The target is a GCN5-related N-acetyltransferase from Rhodoferax, with the sequence: MQALFQLTNISTPADYEIFKGLLLEYAARDLDDPKNSTIWKDIEQLPGRYAAPVGAVVLATVGGELAGCGAYTATAHSGIAEIKRVYVRDGFRRQGLARALTQALISRARQAGYATAAICTWSHNTQALALYQQLGFTPISSFREPSKAHLVFLGLPLGQSGPDTNTLLA

The starting design is an 81-residue minibinder: SPMSGKYMKLFEEALKEVEKLIEKIGPNPEEFLEFILRHNKEQRLYFAVALKVAANEAKREGEEELAKALEEILERLRKSS

In silico complex, binder last:
């Protein structure tokens, strides 16, 4: 059978210390440019921009073991939440956790009243792009400035289902 | 400074140590791991980030053998957690 996922929305200082550890792992493993990343400001200010009500953090466990995380926060654009810091530890990859985390964050952003979930990733992250396309994300205009070369901006309308919703972000 | 924060400083210190070790002994995996594994679990994470940054810089400067060696050290450190 596949692994049992448990996804937990977190809100306590102890849980944010766990999230910090995962963010450091993410910086060492998956983050393209950790030296110049906003991750250091995120870690220093936790929960910071990820605090309720504008943000959220989800932790994943498999069999009681810490397996990964993900988060969202508000953007400068009204009604758009950016999903970011999605990280799955090496021992738990290829078990659907990145999908499950992303789906949980989509659901939380919808419940929080956001109109659009957004993701920014590098064009060379082809596995992540394929996942987001399968979840219904489509290209949108940059929601952060200045845009860097090779960044791809994706959006998912949260109040609708169906193939024609991607025009709401223009 | 509140903006430069404790955690950025811990990363910067780890990067400085990695750079010193490269200068002193080169990117020798056994000696690097021996040094890093003496540190506690959280401190090892700052070294892991520092190794990634050093490897990225080596790639940008065309130092392919150095970058490959630093990536090997990082991979072995990941497996030691």
């Amino acid at each position: 059978m596949q692994a049992l996922f448990q996804l937990t929305n977190i809100s306590t200082p102890a849980d944010y210390e766990i999230f910090k550890g995962l963010l450091l792992e993410y910086a060492a493993r998956d983050l393209d440019d950790p030296k110049n990343s906003t991750i250091w400001k995120d870690i220093e200010q936790l929960p910071g921009r990820y605090a309720a009500p504008v943000g959220a953090v989800v932790l994943a466990t498999v069999g009681g073991e810490l397996a990964g995380c993900g988060a969202y926060t508000a953007t400068a654009h009204s009604g758009i939440a950016e999903i970011k810091r999605v990280y799955v530890r090496d021992g738990f990859r290829r078990q659907g956790l990145a999908r499950a985390l992303t789906q949980a964050l989509i659901s939380r952003a919808r419940q929080a009243g956001y109109a659009t979930a957004a993701i920014c990733t590098w064009s060379h992250n082809t596995q992540a792009l394929a996942l987001y396309q399968q979840l219904g994300f489509t290209p949108i205009s940059s929601f952060r400035e200045p845009s860097k070369a090779h960044l791809v901006f994706l959006g998912l309308p949260l109040g609708q289902s169906g193939p024609d919703t991607n025009t709401l972000l223009a | 400074s509140p903006m430069s924060g404790k955690y950025m400083k811990l990363f910067e210190e780890a990067l400085k140590e990695v750079e010193k070790l490269i200068e002193k002994i080169g990117p020798n995996p056994e000696e690097f791991l021996e040094f890093i594994l003496r540190h506690n679990k959280e401190q090892r994470l700052y070294f892991a980030v520092a190794l990634k940054v050093a490897a990225n810089e080596a790639k940008r400067e065309g130092e392919e053998e150095l970058a490959k060696a630093l990536e090997e050290i990082l991979e072995r450190l990941r497996k030691s957690s």

The site is a mostly helical surface of the target, where Leu24, Ala27, Ala28, Pro34, Trp40 and Ile43 offer nonpolar contact among charged residues such as Lys20, Arg29, Lys35 and Glu44. The binder meets it with helices 1 and 3, plus Arg78 from helix 4. All structures and binding effects here are computational predictions, with no experimental measurements behind them.

## Candidate 1

Does editing binder Val53 to Leu strengthen binding to the target?

Result: No, predicted binding gets much weaker. Val53, in helix 3, rests against target Pro34 and Lys35. With Leu, the binder cannot be placed reliably, so there are no new contacts to compare. The longer side chain may not fit against this target loop.

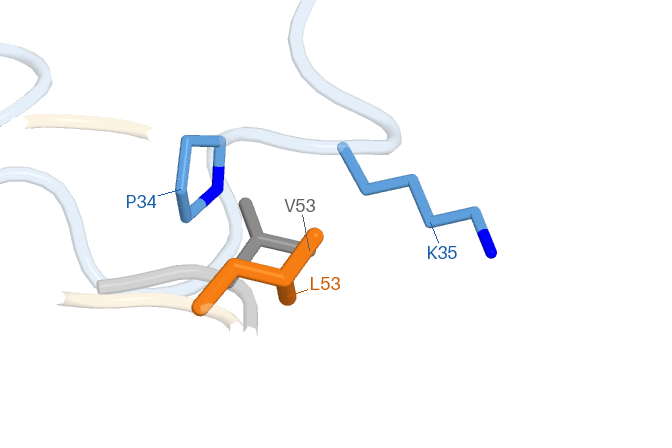
Val53 to Leu beside target Pro34 and Lys35, with the old side chain gray, the new one orange and target residues blue. Dashes in these pictures mark polar contacts in a single prediction; the text follows the consensus of the predictions, so the two can differ.

## Candidate 2

What happens to binding with the helix 4 edits Leu74 to Glu and Arg78 to Glu?

Result: Predicted binding decreases sharply. Position 74 only grazes target Ala28 before and after. Arg78 lies against target Arg29 despite their like charges and hydrogen-bonds to the backbone of target Ala28. Glu78 gains a salt bridge to Arg29, but loses the hydrogen bond and sits near the negative target Asp90. Either edit could be responsible.

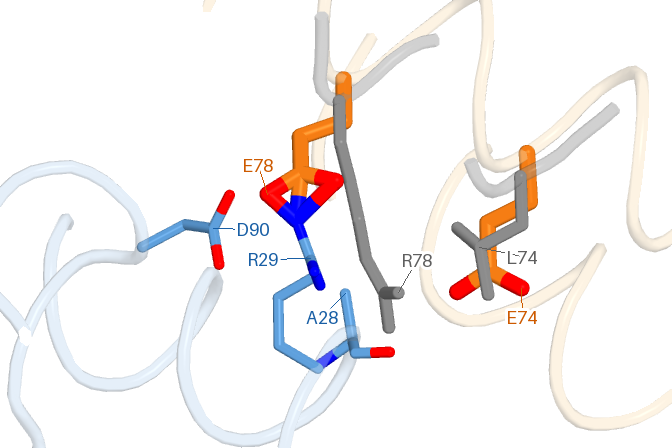
Arg78 to Glu and Leu74 to Glu, with target Ala28, Arg29 and Asp90.

## Candidate 3

Is the Glu42 to Asp variant an improvement over the best design so far?

Result: No, it is a predicted step backward. Glu42, in helix 3, forms a salt bridge with target Lys20, whereas Asp42 makes no lasting contact. Binder Leu45 also leaves target Glu25, though binder Lys52 gains a hydrogen bond to the backbone of target Arg29. Asp keeps the charge but is one carbon shorter, so reach probably matters.

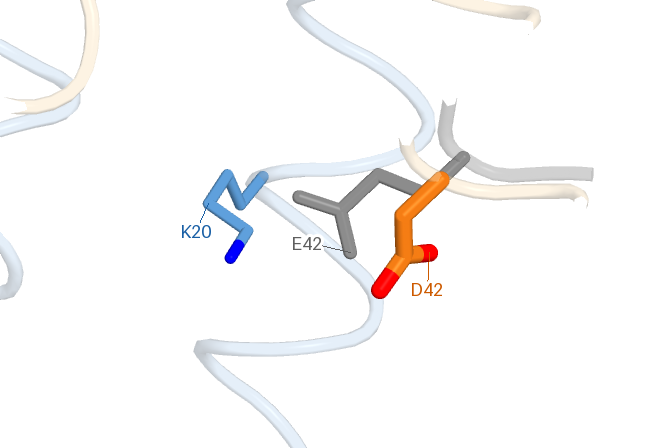
Glu42 to Asp, with target Lys20.

## Candidate 4

Do Lys6 to Tyr and Leu45 to His together strengthen binding?

Result: No, modelled binding gets far weaker. Lys6, in helix 1, makes a backbone hydrogen bond to target Glu44, which Tyr6 merely brushes. Leu45, in helix 3, covers target Leu24 and Glu25, while the more polar His keeps only Leu24. Hydrogen bonds rearrange elsewhere, and binder Lys52 leaves target Pro34. Both edited positions lose contact, so neither can be singled out.

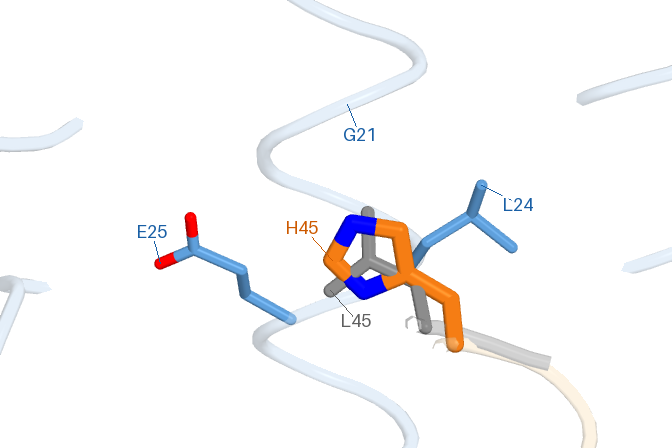
Leu45 to His, with target Gly21, Leu24 and Glu25.

## Candidate 5

How does binding respond to Phe11 to Arg combined with Arg78 to Met?

Result: Binding is expected to decrease. Phe11, in helix 1, nestles against target Lys35 and Trp40. Arg11 keeps Trp40 but trades the Lys35 packing for a hydrogen bond to its backbone. Met78 touches target Glu25 and Arg29 but cannot make Arg78's hydrogen bond to target Ala28. Binder Tyr46, Val49 and Lys52 each lose some packing too, suggesting a looser fit along helix 3.

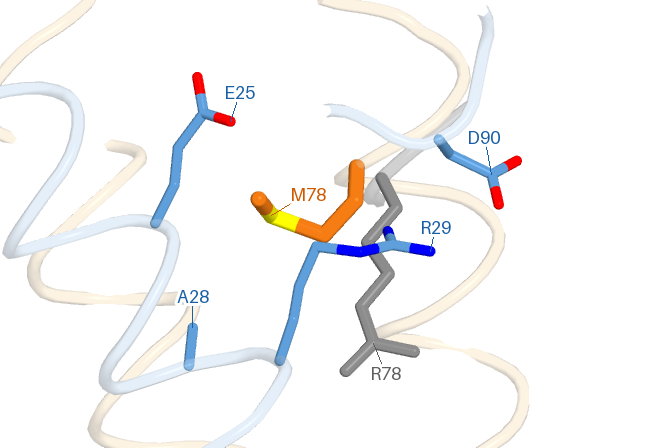
Arg78 to Met, with target Glu25, Ala28, Arg29 and Asp90.

## Candidate 6

Does the Glu19 to Arg variant improve on the best design so far?

Result: Yes, it is a predicted improvement, and Arg19 is carried forward. Glu19, in helix 1, has no stable target contact, and Arg19 lies near target Lys35, a normally unfavorable pairing of like charges. Binder Met8 gains a backbone hydrogen bond to target Glu44, while binder Leu45 leaves target Glu25. These contacts do not clearly explain the gain.

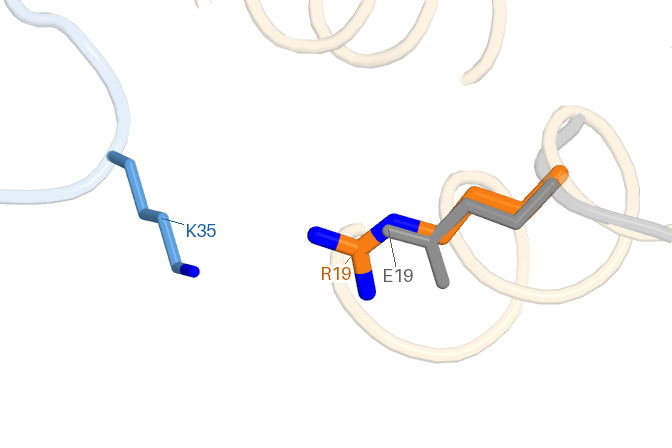
Glu19 to Arg, with target Lys35.

## Candidate 7

Do Tyr7 to Phe and Tyr46 to Trp strengthen binding?

Result: No, computed binding gets much weaker. Tyr7, in helix 1, touches target Lys20, Ile43 and Glu44, while Phe7 meets Trp40 and Ile43. Tyr46, in helix 3, spans target Leu24 and Trp40, but Trp46 keeps only Trp40. The binder shifts, bringing its Pro2 and Met3 onto the target and breaking the backbone hydrogen bonds from positions 6 to 8 to Glu44. The bulkier Trp may force this movement, though neither edit is tested alone.

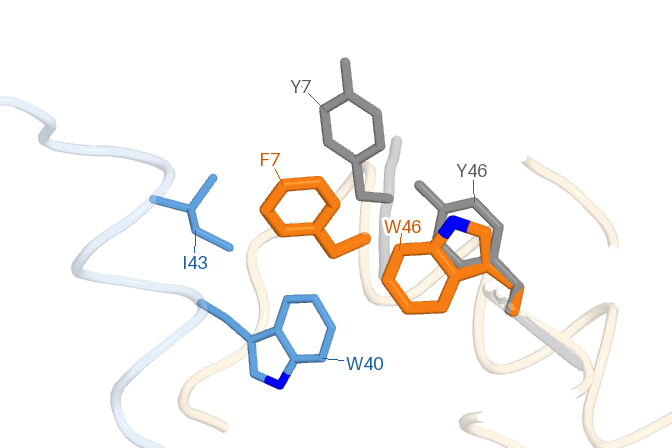
Tyr7 to Phe and Tyr46 to Trp, with the old binder laid onto the new pose beside target Trp40 and Ile43.

## Candidate 8

What does Met8 to Leu do to binding?

Result: Predicted binding decreases. Both side chains lean on target Trp40 from helix 1, but Leu8 lacks the backbone hydrogen bond to target Glu44. Flexible, unbranched Met may settle against the Trp ring more easily than Leu does.

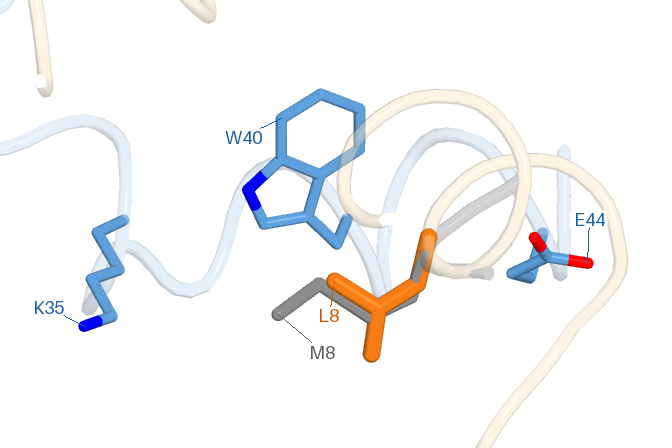
Met8 to Leu, with target Lys35, Trp40 and Glu44.

## Candidate 9

Is the Phe11 to Tyr variant an improvement over the best design so far?

Result: No, it is predicted to be a large step backward. Tyr11 stays on target Trp40 but loses Phe's contact with target Lys35. The only addition is a hydroxyl, so this spot seems to tolerate extra length or polarity poorly.

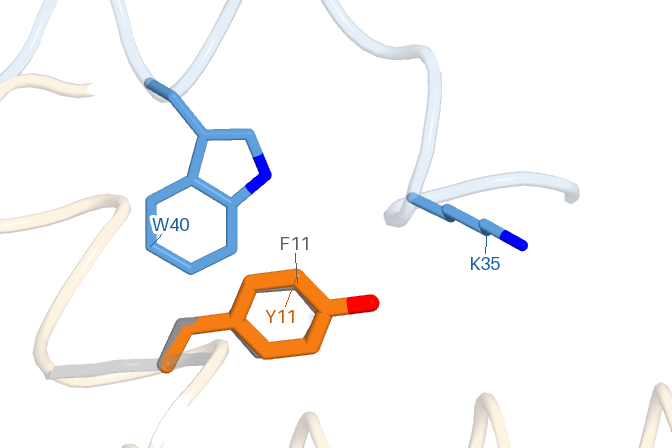
Phe11 to Tyr, with target Lys35 and Trp40.

## Candidate 10

Does Tyr46 to Asn strengthen binding?

Result: No, modelled binding gets far weaker. The Tyr46 ring lies against target Leu24 and Trp40, and with Asn no dependable binding position emerges. A small polar amide probably cannot cover these nonpolar side chains.

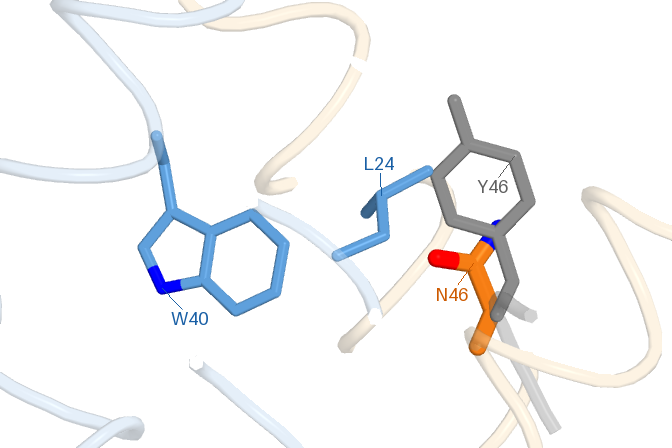
Tyr46 to Asn, with target Leu24 and Trp40.

## Candidate 11

What happens to binding with Tyr7 to Asn and Ser80 to Ala?

Result: Predicted binding increases, and both edits join Arg19 in the best design so far. Asn7 gives up Tyr's packing against target Lys20 and Glu44, keeps target Ile43 and the backbone hydrogen bond to Glu44, and adds a side-chain hydrogen bond to Glu44. Binder Met8 loses its own backbone bond there. Position 80, in helix 4, stays clear of the target. An amide pairing with a carboxylate is a plausible benefit, but Ala also favors helices, and the two effects are not separated.

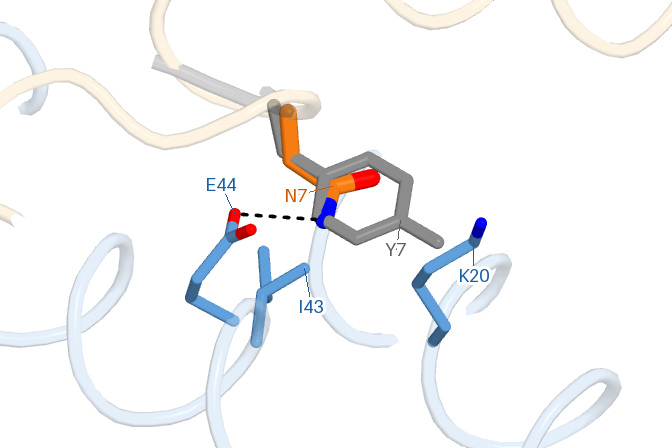
Tyr7 to Asn, with target Lys20, Ile43 and Glu44.

## Candidate 12

Does the Phe11 to Asn variant improve on the best design so far?

Result: No, it is a large predicted setback. Asn11 touches target Trp40 but not Lys35. Binder Leu45 also leaves target Gly21, and binder Val49 leaves target Leu24 and Pro34. Arg, Tyr and Asn all lose the Lys35 packing, which suggests that Phe's shape and nonpolar ring both count.

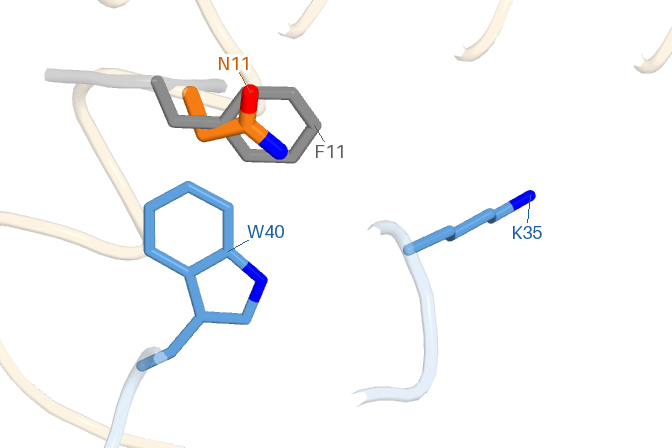
Phe11 to Asn, with target Lys35 and Trp40.

## Candidate 13

Do the helix 3 edits Ala48 to Val and Glu57 to Arg strengthen binding?

Result: No, binding is expected to be much weaker. Ala48 skims target Ala28, and Glu57 forms a salt bridge with target Lys35. The edited binder has no reliably predicted placement. Val adds bulk and Arg reverses a complementary charge, so either could do the damage.

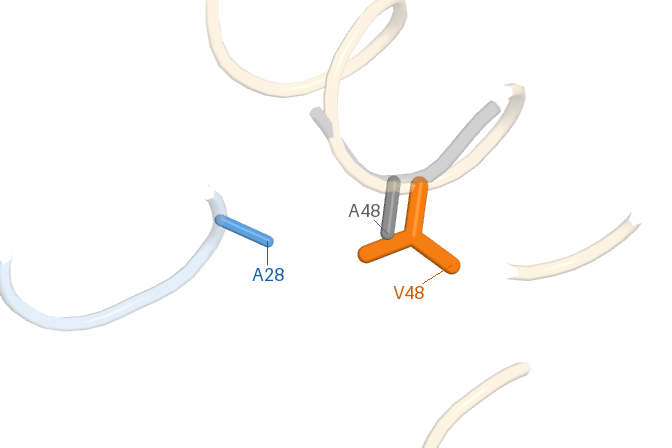
Ala48 to Val, with target Ala28.

## Candidate 14

How does binding respond to Pro2 to Ile together with Arg19 to Gln?

Result: Predicted binding stays put, and the edits are not kept. Position 2, in a loop, makes no lasting target contact either way. Gln19 removes the like charge near target Lys35 and adds no contact. Unless the edits offset each other, position 19 does not seem to need a positive charge.

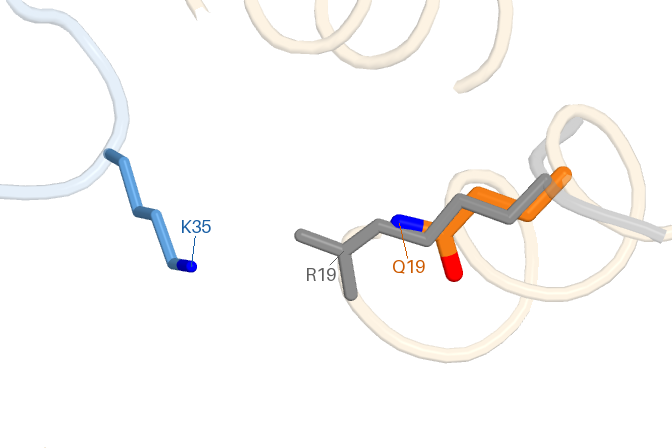
Arg19 to Gln, with target Lys35.

## Candidate 15

Is the Tyr46 to Phe variant an improvement over the best design so far?

Result: No, it is predicted to be on par, so Tyr46 stays. Tyr46 now touches only target Leu24, while Phe reaches target Trp40 as well, and binder Glu42 comes near the like-charged target Glu17. The hydroxyl appears dispensable. Given the Asn and Trp variants, a ring of this size is probably what counts.

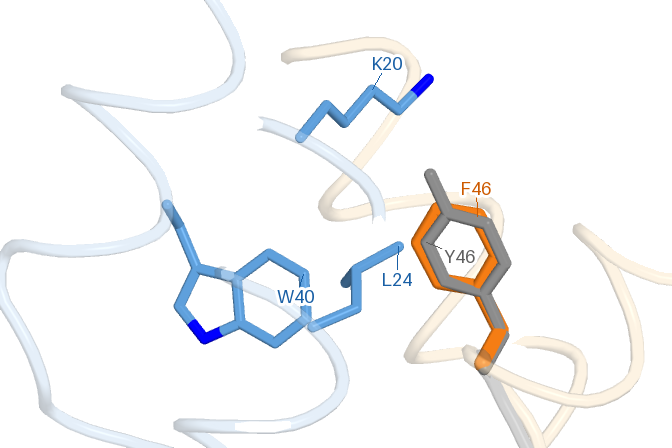
Tyr46 to Phe, with target Lys20, Leu24 and Trp40.

## Candidate 16

Does Ala48 to Ile strengthen binding?

Result: No, computed binding gets far weaker. Ile48 presses on target Ala28, which Ala only grazes. Binder Lys52 gains a hydrogen bond to the backbone of target Leu31 but leaves target Pro34, and binder Val49 leaves target Leu24. As may be true of Val, the branched side chain seems to prop helix 3 away from its other contacts.

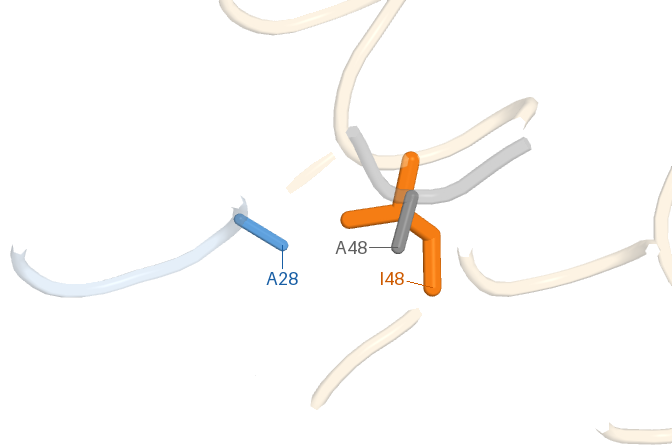
Ala48 to Ile, with target Ala28.

## Candidate 17

What happens to binding with Asn7 to His and Arg19 to Asp?

Result: Predicted binding decreases steeply. His7 touches target Lys20, Ile43 and Glu44 much as Tyr did, keeping the backbone hydrogen bond to Glu44 but losing Asn's side-chain one. Asp19 has no stable target contact. The lost bond may matter, as may the return of an acid at position 19.

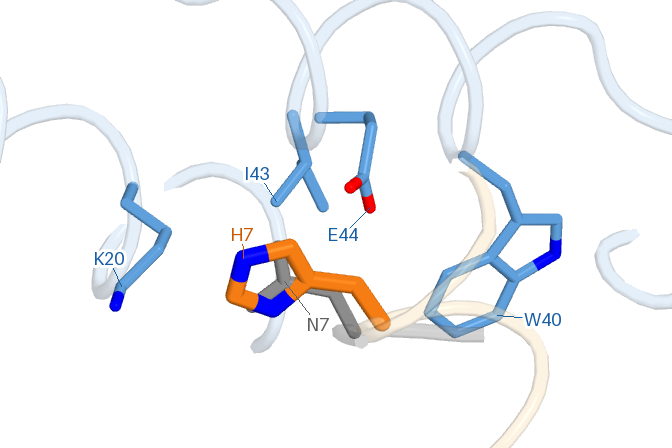
Asn7 to His, with target Lys20, Trp40, Ile43 and Glu44.

## Candidate 18

Does the variant with Lys6 to Met and Leu45 to Gln improve on the best design so far?

Result: No, it is a large predicted step backward. Met6 retains the backbone hydrogen bond to target Glu44. Leu45 covers target Gly21, Leu24 and Glu25, whereas Gln45 hydrogen-bonds to the Gly21 backbone and packs only against Leu24. Binder Lys52 leaves target Pro34. As with His, a polar residue at 45 seems a poor substitute, but both candidates also replace Lys6.

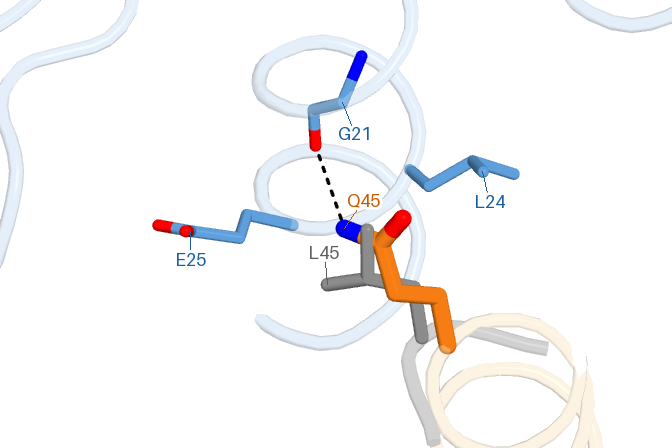
Leu45 to Gln, with target Gly21, Leu24 and Glu25.

## What this target wants

The best design overall is candidate 11, carrying Tyr7 to Asn, Glu19 to Arg and Ser80 to Ala. It is predicted to bind better than the start, with a confidently modelled interface.

Its sequence is: SPMSGKNMKLFEEALKEVRKLIEKIGPNPEEFLEFILRHNKEQRLYFAVALKVAANEAKREGEEELAKALEEILERLRKAS

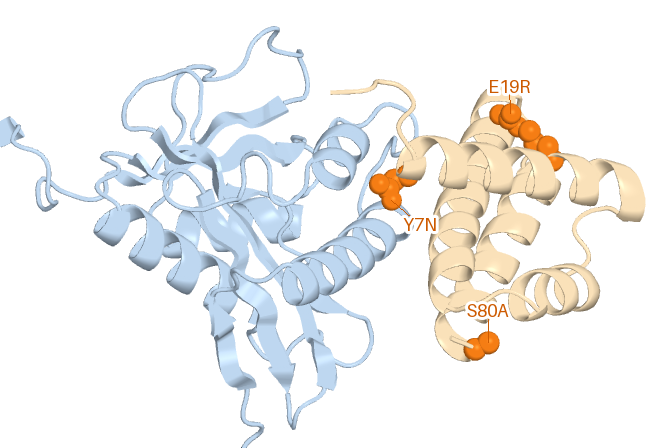
The final complex, with the target pale blue, the binder pale orange and side chains that differ from the start as orange spheres.

The predictions favor a closely fitted nonpolar core. On the binder, that means Met8 and Phe11 against target Trp40, Tyr or Phe at 46 against target Leu24, Val53 against target Pro34, and a small Ala48 opposite target Ala28. Leu45 probably belongs here too, as does the untested Val49, which sits in the middle of the patch.

Around the core, they favor polar groups that reach their partners: binder Glu42 to target Lys20 and, on the evidence of paired edits only, Asn7 to target Glu44, Glu57 to target Lys35 and Arg78 beside target Arg29. Binder position 19 does better with Arg than Glu, and Gln appears acceptable.

The predictions disfavor added bulk at 48 and 53, polar replacements at 11, Asn at 46, and even the conservative swaps to Leu at 8 and Asp at 42. A new salt bridge or hydrogen bond is no assurance of better predicted binding when existing contacts are lost along with it.